Substitutions in a minibinder against a Bradyrhizobium Rap1a immunity protein

The target is a Rap1a immunity protein domain-containing protein from Bradyrhizobium sp.

Target sequence: MIKSPGIAIIASITMLPGGLPASDANAQALTVEQFQHPKGERDLNYNKSYLEGIRDGLIAYNMSVEDRLFCLGGMPPLLTFEQASDTLLKWARKRKGDAAGLPLGLALLYSLKESFPCKSPPR

Starting binder: SMYMTITIKIIPDDEDVDEEELPKLVGAIMLLFHLIALLLKKLNPNVKVGISISKDEDGNIILTLRVEL

Structure prediction before any mutation:
């Protein structure tokens, strides 16, 4: 029932016989490599907003679970775009290109887990 | 065999679309799909999952998660 002005969302679930069809437009989630190499200011702006959506989703998810995936120190736990971007890019550089094809959302998650670990893992 | 498809269709109004909000929504939904895919693979490593983004003929953004059961 929540609708942003200017945007409507329709969700559906279907079940069909057969195997997975081929990918439609070959468009995939934004990857680490695409984030590192925007092709102009339009890409830069799109990529910034895309990462902000990932950041907001991860923080919301992390606040909703009992066992936190990462632990930000503030109250409320906030992360600016610059902090998220810097954390992700530093993490990706440590991987020396191994993360290039990784979806940006998973890369941000893994980078936050490494950079903001919770105090002690439960035993 | 069967497959399940979860489809999210994002329909922007032409004149009032916030240029920041559309990519934010796409990023958040794609994250959700990848987290679901990770969970499904953890529960059954042989499951086949496909995630895609496309545009339809009206310019709406179509996000899909497909799972082969």
């Amino acid at each position: 029932m929540i609708k942003s002005p200017g945007i409507a969302i329709i969700a559906s679930i279907t079940m069909l016989p057969g195997g997975l069809p081929a990918s439609d437009a070959n468009a995939q989630a934004l990857t680490v490599e695409q984030f590192q190499h925007p092709k102009g200011e339009r890409d830069l702006n799109y990529n910034k907003s895309y990462l902000e959506g990932i950041r907001d989703g991860l923080i919301a998810y992390n606040m909703s679970v009992e066992d936190r995936l990462f632990c930000l120190g503030g109250m409320p736990p906030l992360l600016t775009f610059e902090q998220a971007s810097d954390t992700l890019l530093k993490w990706a550089r440590k991987r020396k290109g191994d993360a290039a094809g990784l979806p940006l959302g998973l890369a941000l998650l893994y980078s936050l887990k490494e950079s903001f670990p919770c105090k002690s893992p439960p035993r | 065999s069967m497959y399940m498809t979860i489809t999210i269709k994002i329909i922007p109004d032409d004149e009032d679309v916030d240029e920041e909000e559309l990519p934010k929504l796409v990023g958040a939904i794609m994250l959700l799909f990848h987290l679901i895919a990770l969970l499904l693979k953890k529960l059954n490593p042989n499951v086949k999952v496909g995630i895609s983004i496309s545009k339809d003929e009206d310019g709406n953004i179509i996000l899909t998660l497909r799972v082969e059961l």

All structures here were computed, and every change in binding is a prediction rather than a measurement.

1. Y3R replaced a tyrosine in the binder's first strand that lay along the target from Leu16 to Pro21. The substitution was predicted to diminish binding. Arginine kept the main-chain hydrogen bond to Leu16 and added bonds to the backbone of Leu20 and Pro21, but packed only against Leu20. The ring's broad cover of this glycine- and proline-rich stretch was probably worth more.

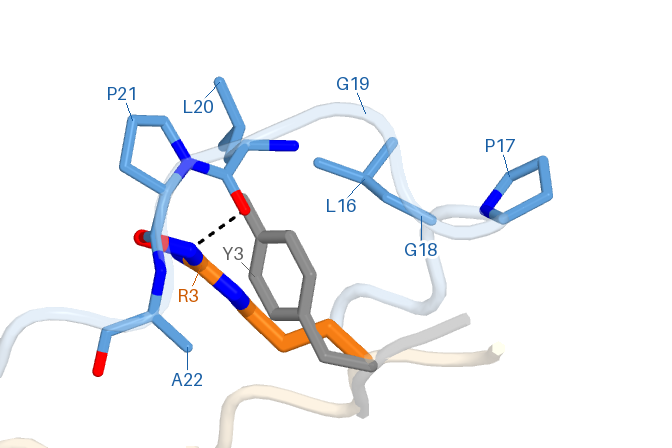
Y3R beside target Leu16 to Ala22, with the old side chain gray, the new one orange and target residues blue. The close-ups each come from a single predicted structure, whose polar contacts are dashed; the text counts only contacts that most of the models share.

2. L35I altered a leucine in the binder's helix that grazed target Leu106 and Leu109. The predicted loss was large. Isoleucine leaned on target Tyr61 instead. That shift hardly explains so much, though branching at the beta carbon may fit this helical site poorly.

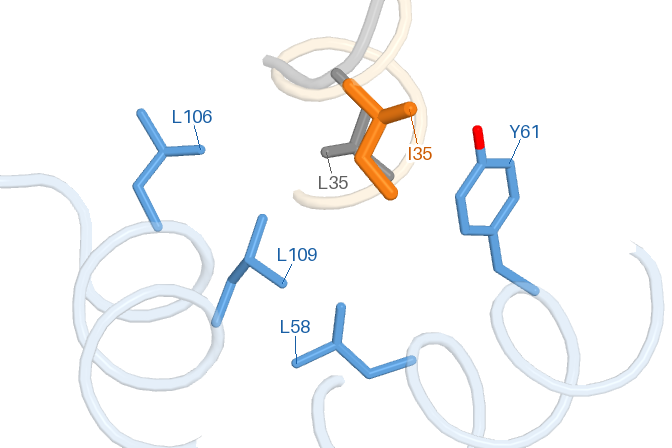
L35I with target Leu58, Tyr61, Leu106 and Leu109.

3. I11V+I53A shortened two binder isoleucines: Ile11, against target Ala8 and Ile10, and Ile53, against target Ala27 and Gln28. The result was a poorer predicted binder. Val11 kept its backbone bond and packing with Ala8 but lost Ile10, Ala53 made only a backbone bond to Ala27, and binder Pro23 picked up target Tyr50. Reduced packing at either substituted site could have been responsible.

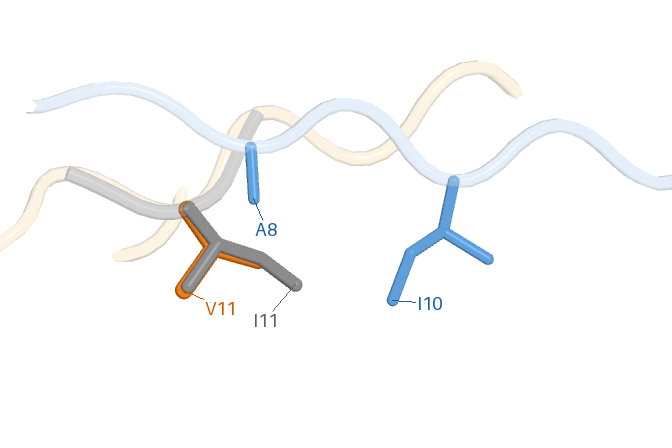
I11V with target Ala8 and Ile10.

4. E20L+L31D changed binder Glu20, which brushed target Ser49, and Leu31, which nestled among target Ile54, Gly57, Leu58 and Gly105. Together they were predicted to diminish binding sharply. No reliable complex emerged. A carboxylate in that nonpolar hollow was the likelier cause, although the two effects could not be separated.

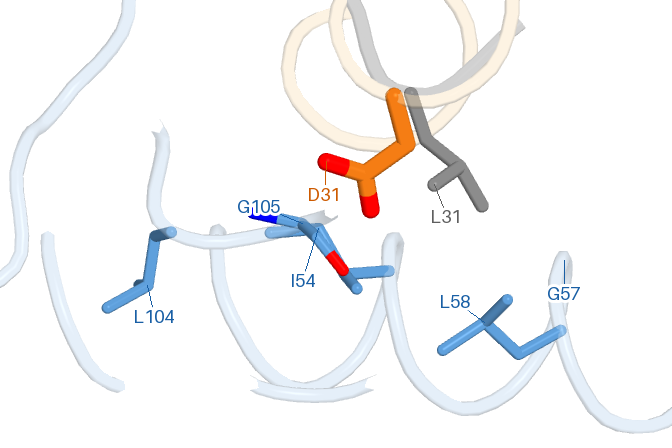
L31D, laid onto the earlier design's pose, with target Ile54, Gly57, Leu58, Leu104 and Gly105.

5. I53V trimmed one carbon from the isoleucine in the binder's second strand that rested on target Ala27 and Gln28. This gave a predicted loss. Valine only skimmed target Asn26, suggesting that the position needed a longer reach.

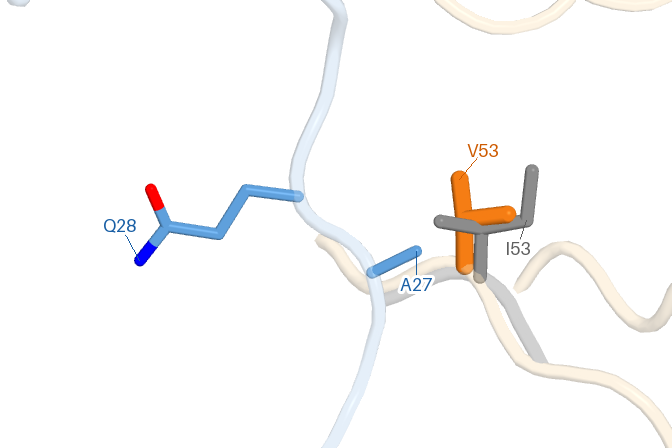
I53V with target Ala27 and Gln28.

6. I6V+L35R combined changes at binder Ile6, in light contact with target Ser12 and Ile13, and Leu35, at the edge of target Leu106 and Leu109. The pair made a far poorer predicted binder, whose placement on the target was uncertain. A charge beside those leucines could have been costly, but the valine may have contributed.

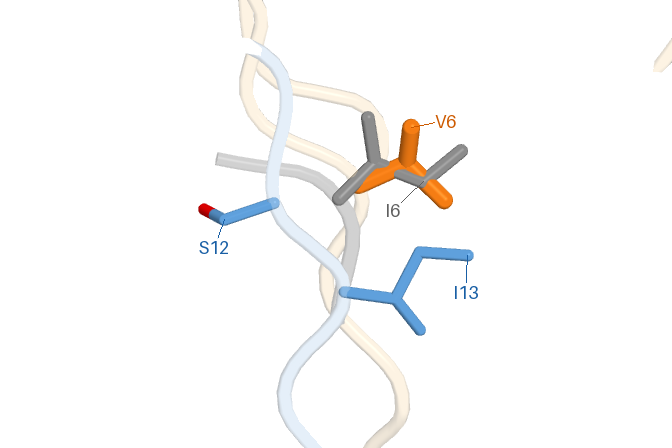
I6V with target Ser12 and Ile13.

7. G27S added a side chain where the binder's helix passed close to target Tyr50, Gly53 and Ile54. A large predicted loss followed, and the binder could not be placed with confidence. Glycine probably allowed the helices to approach so closely that even serine lacked room.

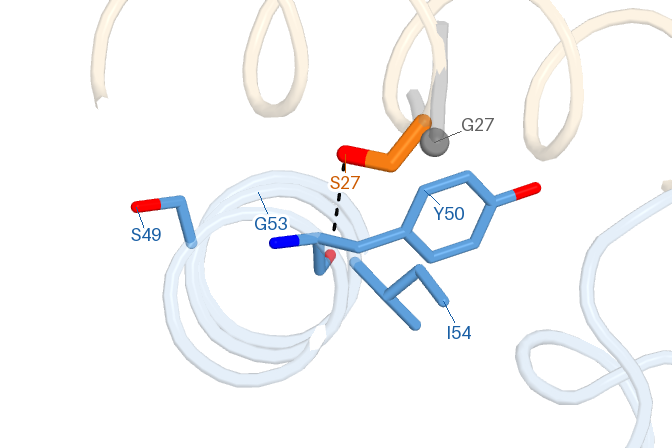
G27S with target Ser49, Tyr50, Gly53 and Ile54.

8. I6L swapped isomers at the binder strand position that lightly touched target Ser12 and Ile13. Predicted binding was essentially unchanged, so the incumbent stayed. Leucine packed against Ile13 to no evident advantage, and either shape seemed acceptable.

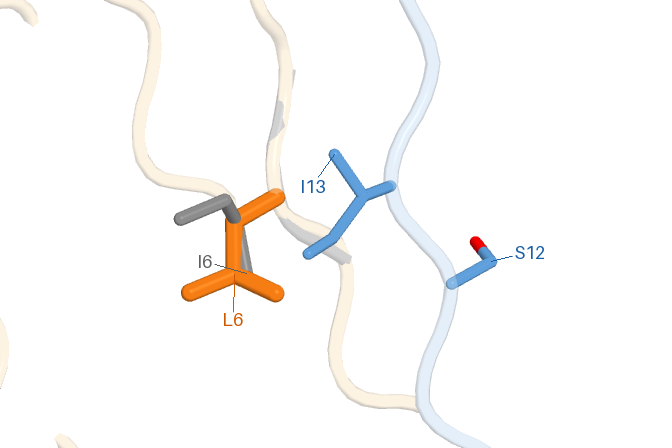
I6L with target Ser12 and Ile13.

9. H34I removed a histidine from the binder's helix that lay against target Pro103 and Leu106. It was predicted to diminish binding severely, and no dependable pose remained. The flat ring may have fitted against the proline in a way that a branched aliphatic group could not.

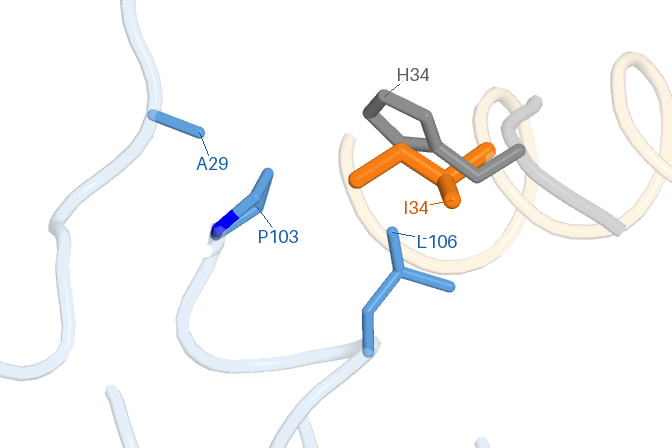
H34I with target Ala29, Pro103 and Leu106.

10. L38N put an amide in place of the binder leucine that packed against target Leu106. The variant was a poorer predicted binder. Asparagine made only glancing contact with target Leu106 and Tyr110, presumably giving up useful hydrophobic burial.

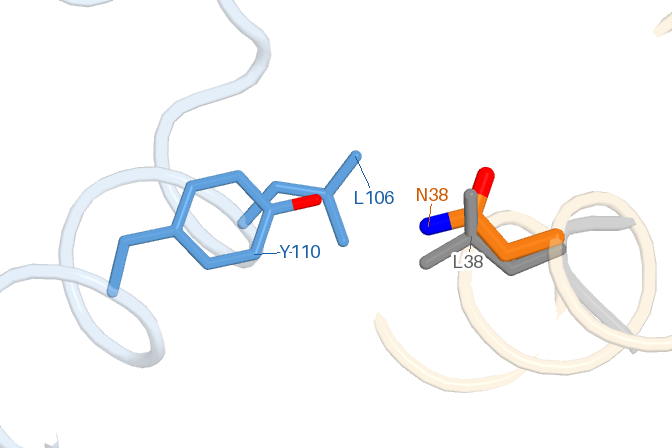
L38N with target Leu106 and Tyr110.

11. L35F+L69A changed binder Leu35, which skirted target Leu106 and Leu109, and the binder's terminal Leu69, which had no steady partner on the target. The predicted loss was heavy, with no trustworthy bound arrangement. The ring may have crowded the interface, though an effect of Ala69 on the binder's fold could not be excluded.

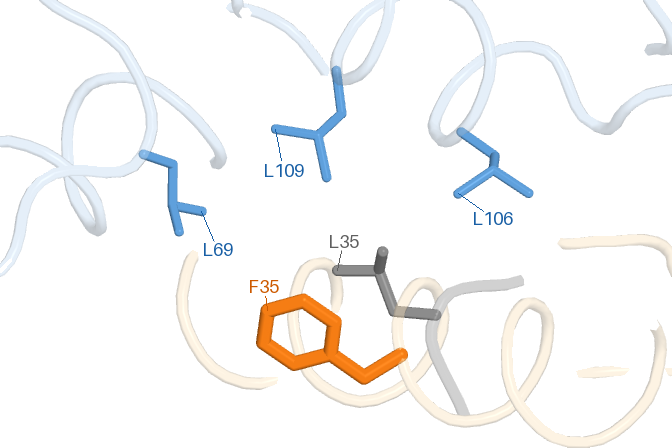
L35F with target Leu69, Leu106 and Leu109.

12. I11Y enlarged the binder strand residue that was backbone-bonded to target Ala8 and packed against Ala8 and Ile10. This made a much poorer predicted binder. Tyrosine retained all of those interactions, so the contacts offered no explanation.

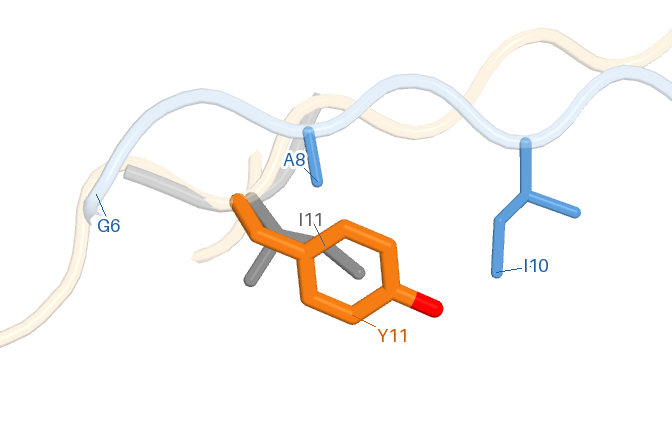
I11Y with target Gly6, Ala8 and Ile10.

13. I53E introduced an acid where binder Ile53 met target Ala27 and Gln28. The substitution was predicted to boost binding, and the variant became the incumbent. Glutamate hydrogen-bonded to target Tyr50, while binder Ser52 took up packing against Ala27. Unlike alanine or valine, it had the length and the polar tip to engage the tyrosine's hydroxyl, which plausibly explained the gain.

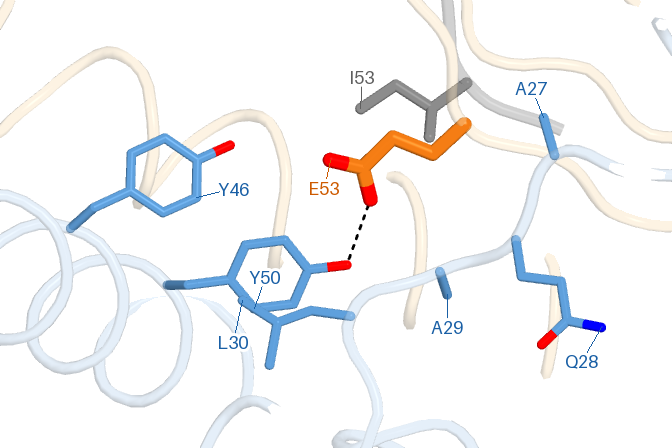
I53E with target Ala27 to Leu30, Tyr46 and Tyr50.

14. L22F, made on the Glu53 incumbent, placed a ring where binder Leu22 packed against target Ile7. It brought no appreciable predicted change and was not kept. Phenylalanine met the same isoleucine, so the extra bulk apparently added little.

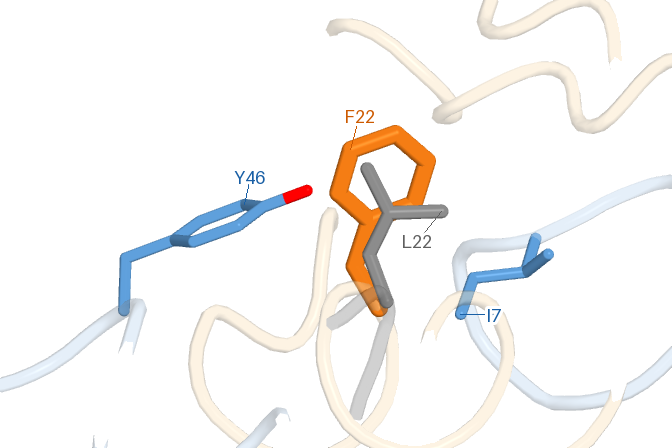
L22F with target Ile7 and Tyr46.

15. I10T made a polar residue of binder Ile10, which only grazed target Ile7 and Ala8. Predicted binding stayed about level, leaving the incumbent in place. Threonine touched the same pair just as lightly, and its similar branching probably suited the strand.

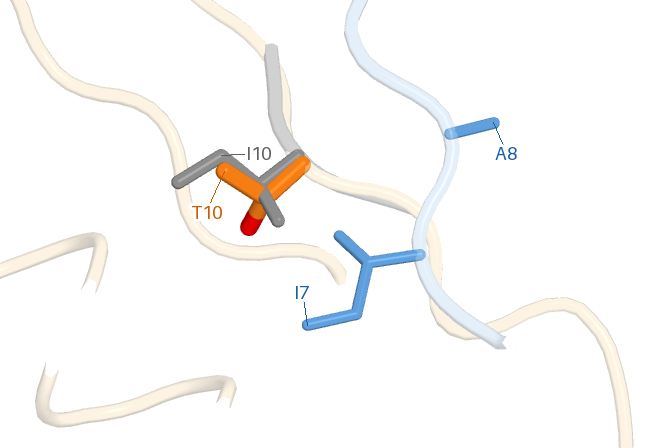
I10T with target Ile7 and Ala8.

16. L31I+L39Q changed binder Leu31, seated among target Ile54, Gly57, Leu58 and Gly105, and Leu39, which made no lasting target contact. The pair gave a predicted gain and was carried forward with Glu53. Ile31 kept the same partners, and Gln39 brushed target Tyr61. Binder Ala28, Leu35 and Glu68 gained packing on target Gly53, Leu58 and Gly19, respectively, while binder Lys24 lost target Ser49. The helix may have settled more snugly, but neither substitution could be credited alone.

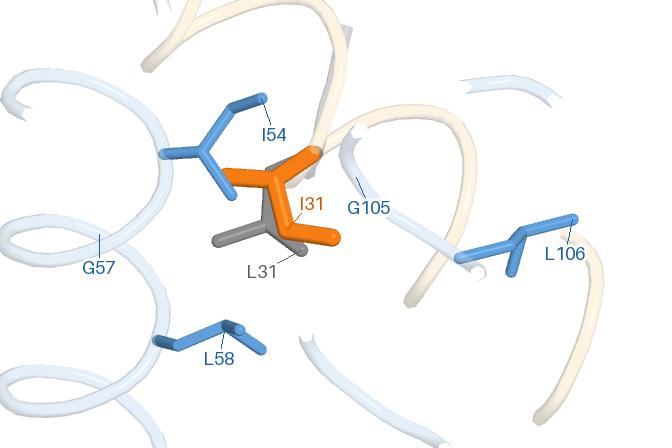
L31I with target Ile54, Gly57, Leu58, Gly105 and Leu106.

17. P23A replaced the proline near the start of the binder's helix that lay against target Tyr46, Ser49 and Tyr50. The variant was about as good a predicted binder as the incumbent and was not adopted. Alanine preserved those contacts, and binder Glu19 formed a salt bridge with target Arg42, perhaps too exposed to add much.

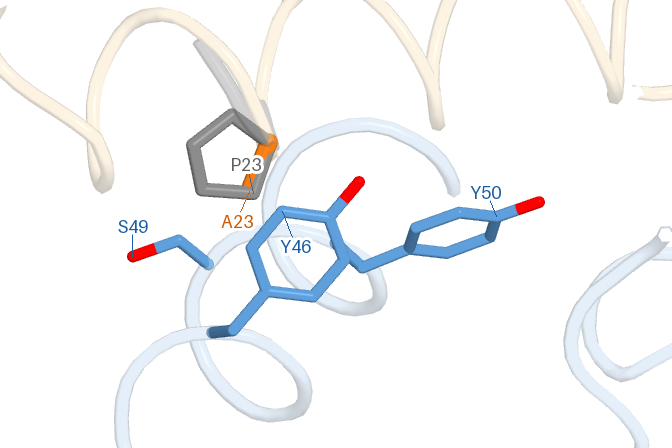
P23A with target Tyr46, Ser49 and Tyr50.

The best design came from trial 16 and carried L31I+L39Q+I53E. It was a far better predicted binder than the starting design, with a confidently modelled interface.

Final binder: SMYMTITIKIIPDDEDVDEEELPKLVGAIMILFHLIALQLKKLNPNVKVGISESKDEDGNIILTLRVEL

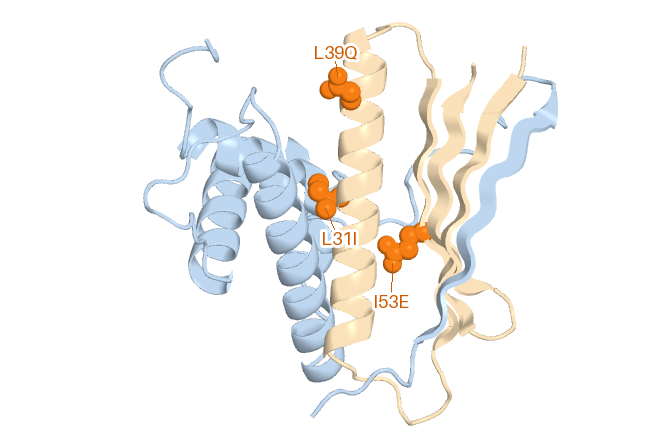
The final complex, with the target pale blue, the binder pale orange and the side chains that differ from the start as orange spheres.

The predictions favor a binder that pairs its first strand with the target's Gly6 to Gly18 segment through backbone hydrogen bonds and lays a helix against the target's helices. On the binder's strand, they favor tyrosine over arginine at 3 and isoleucine over tyrosine at 11. Along its helix, they favor glycine at 27 for a close approach, an aliphatic residue at 31 in the hollow by target Ile54 and Leu58, histidine at 34 against target Pro103, and leucines at 35 and 38 facing target Leu58, Tyr61 and Leu106. Glutamine at 39 was favored together with Ile31, and glutamate at 53 supplied a hydrogen bond to target Tyr50.

Binder positions 6, 10, 22 and 23 each tolerated a modest change. The predictions argue against adding a side chain at 27, putting isoleucine at 34 or 35, making 38 polar, or using a short aliphatic residue at 53. Charge at 31 or 35 and a ring at 35 also look best avoided, though these were tested only in paired substitutions.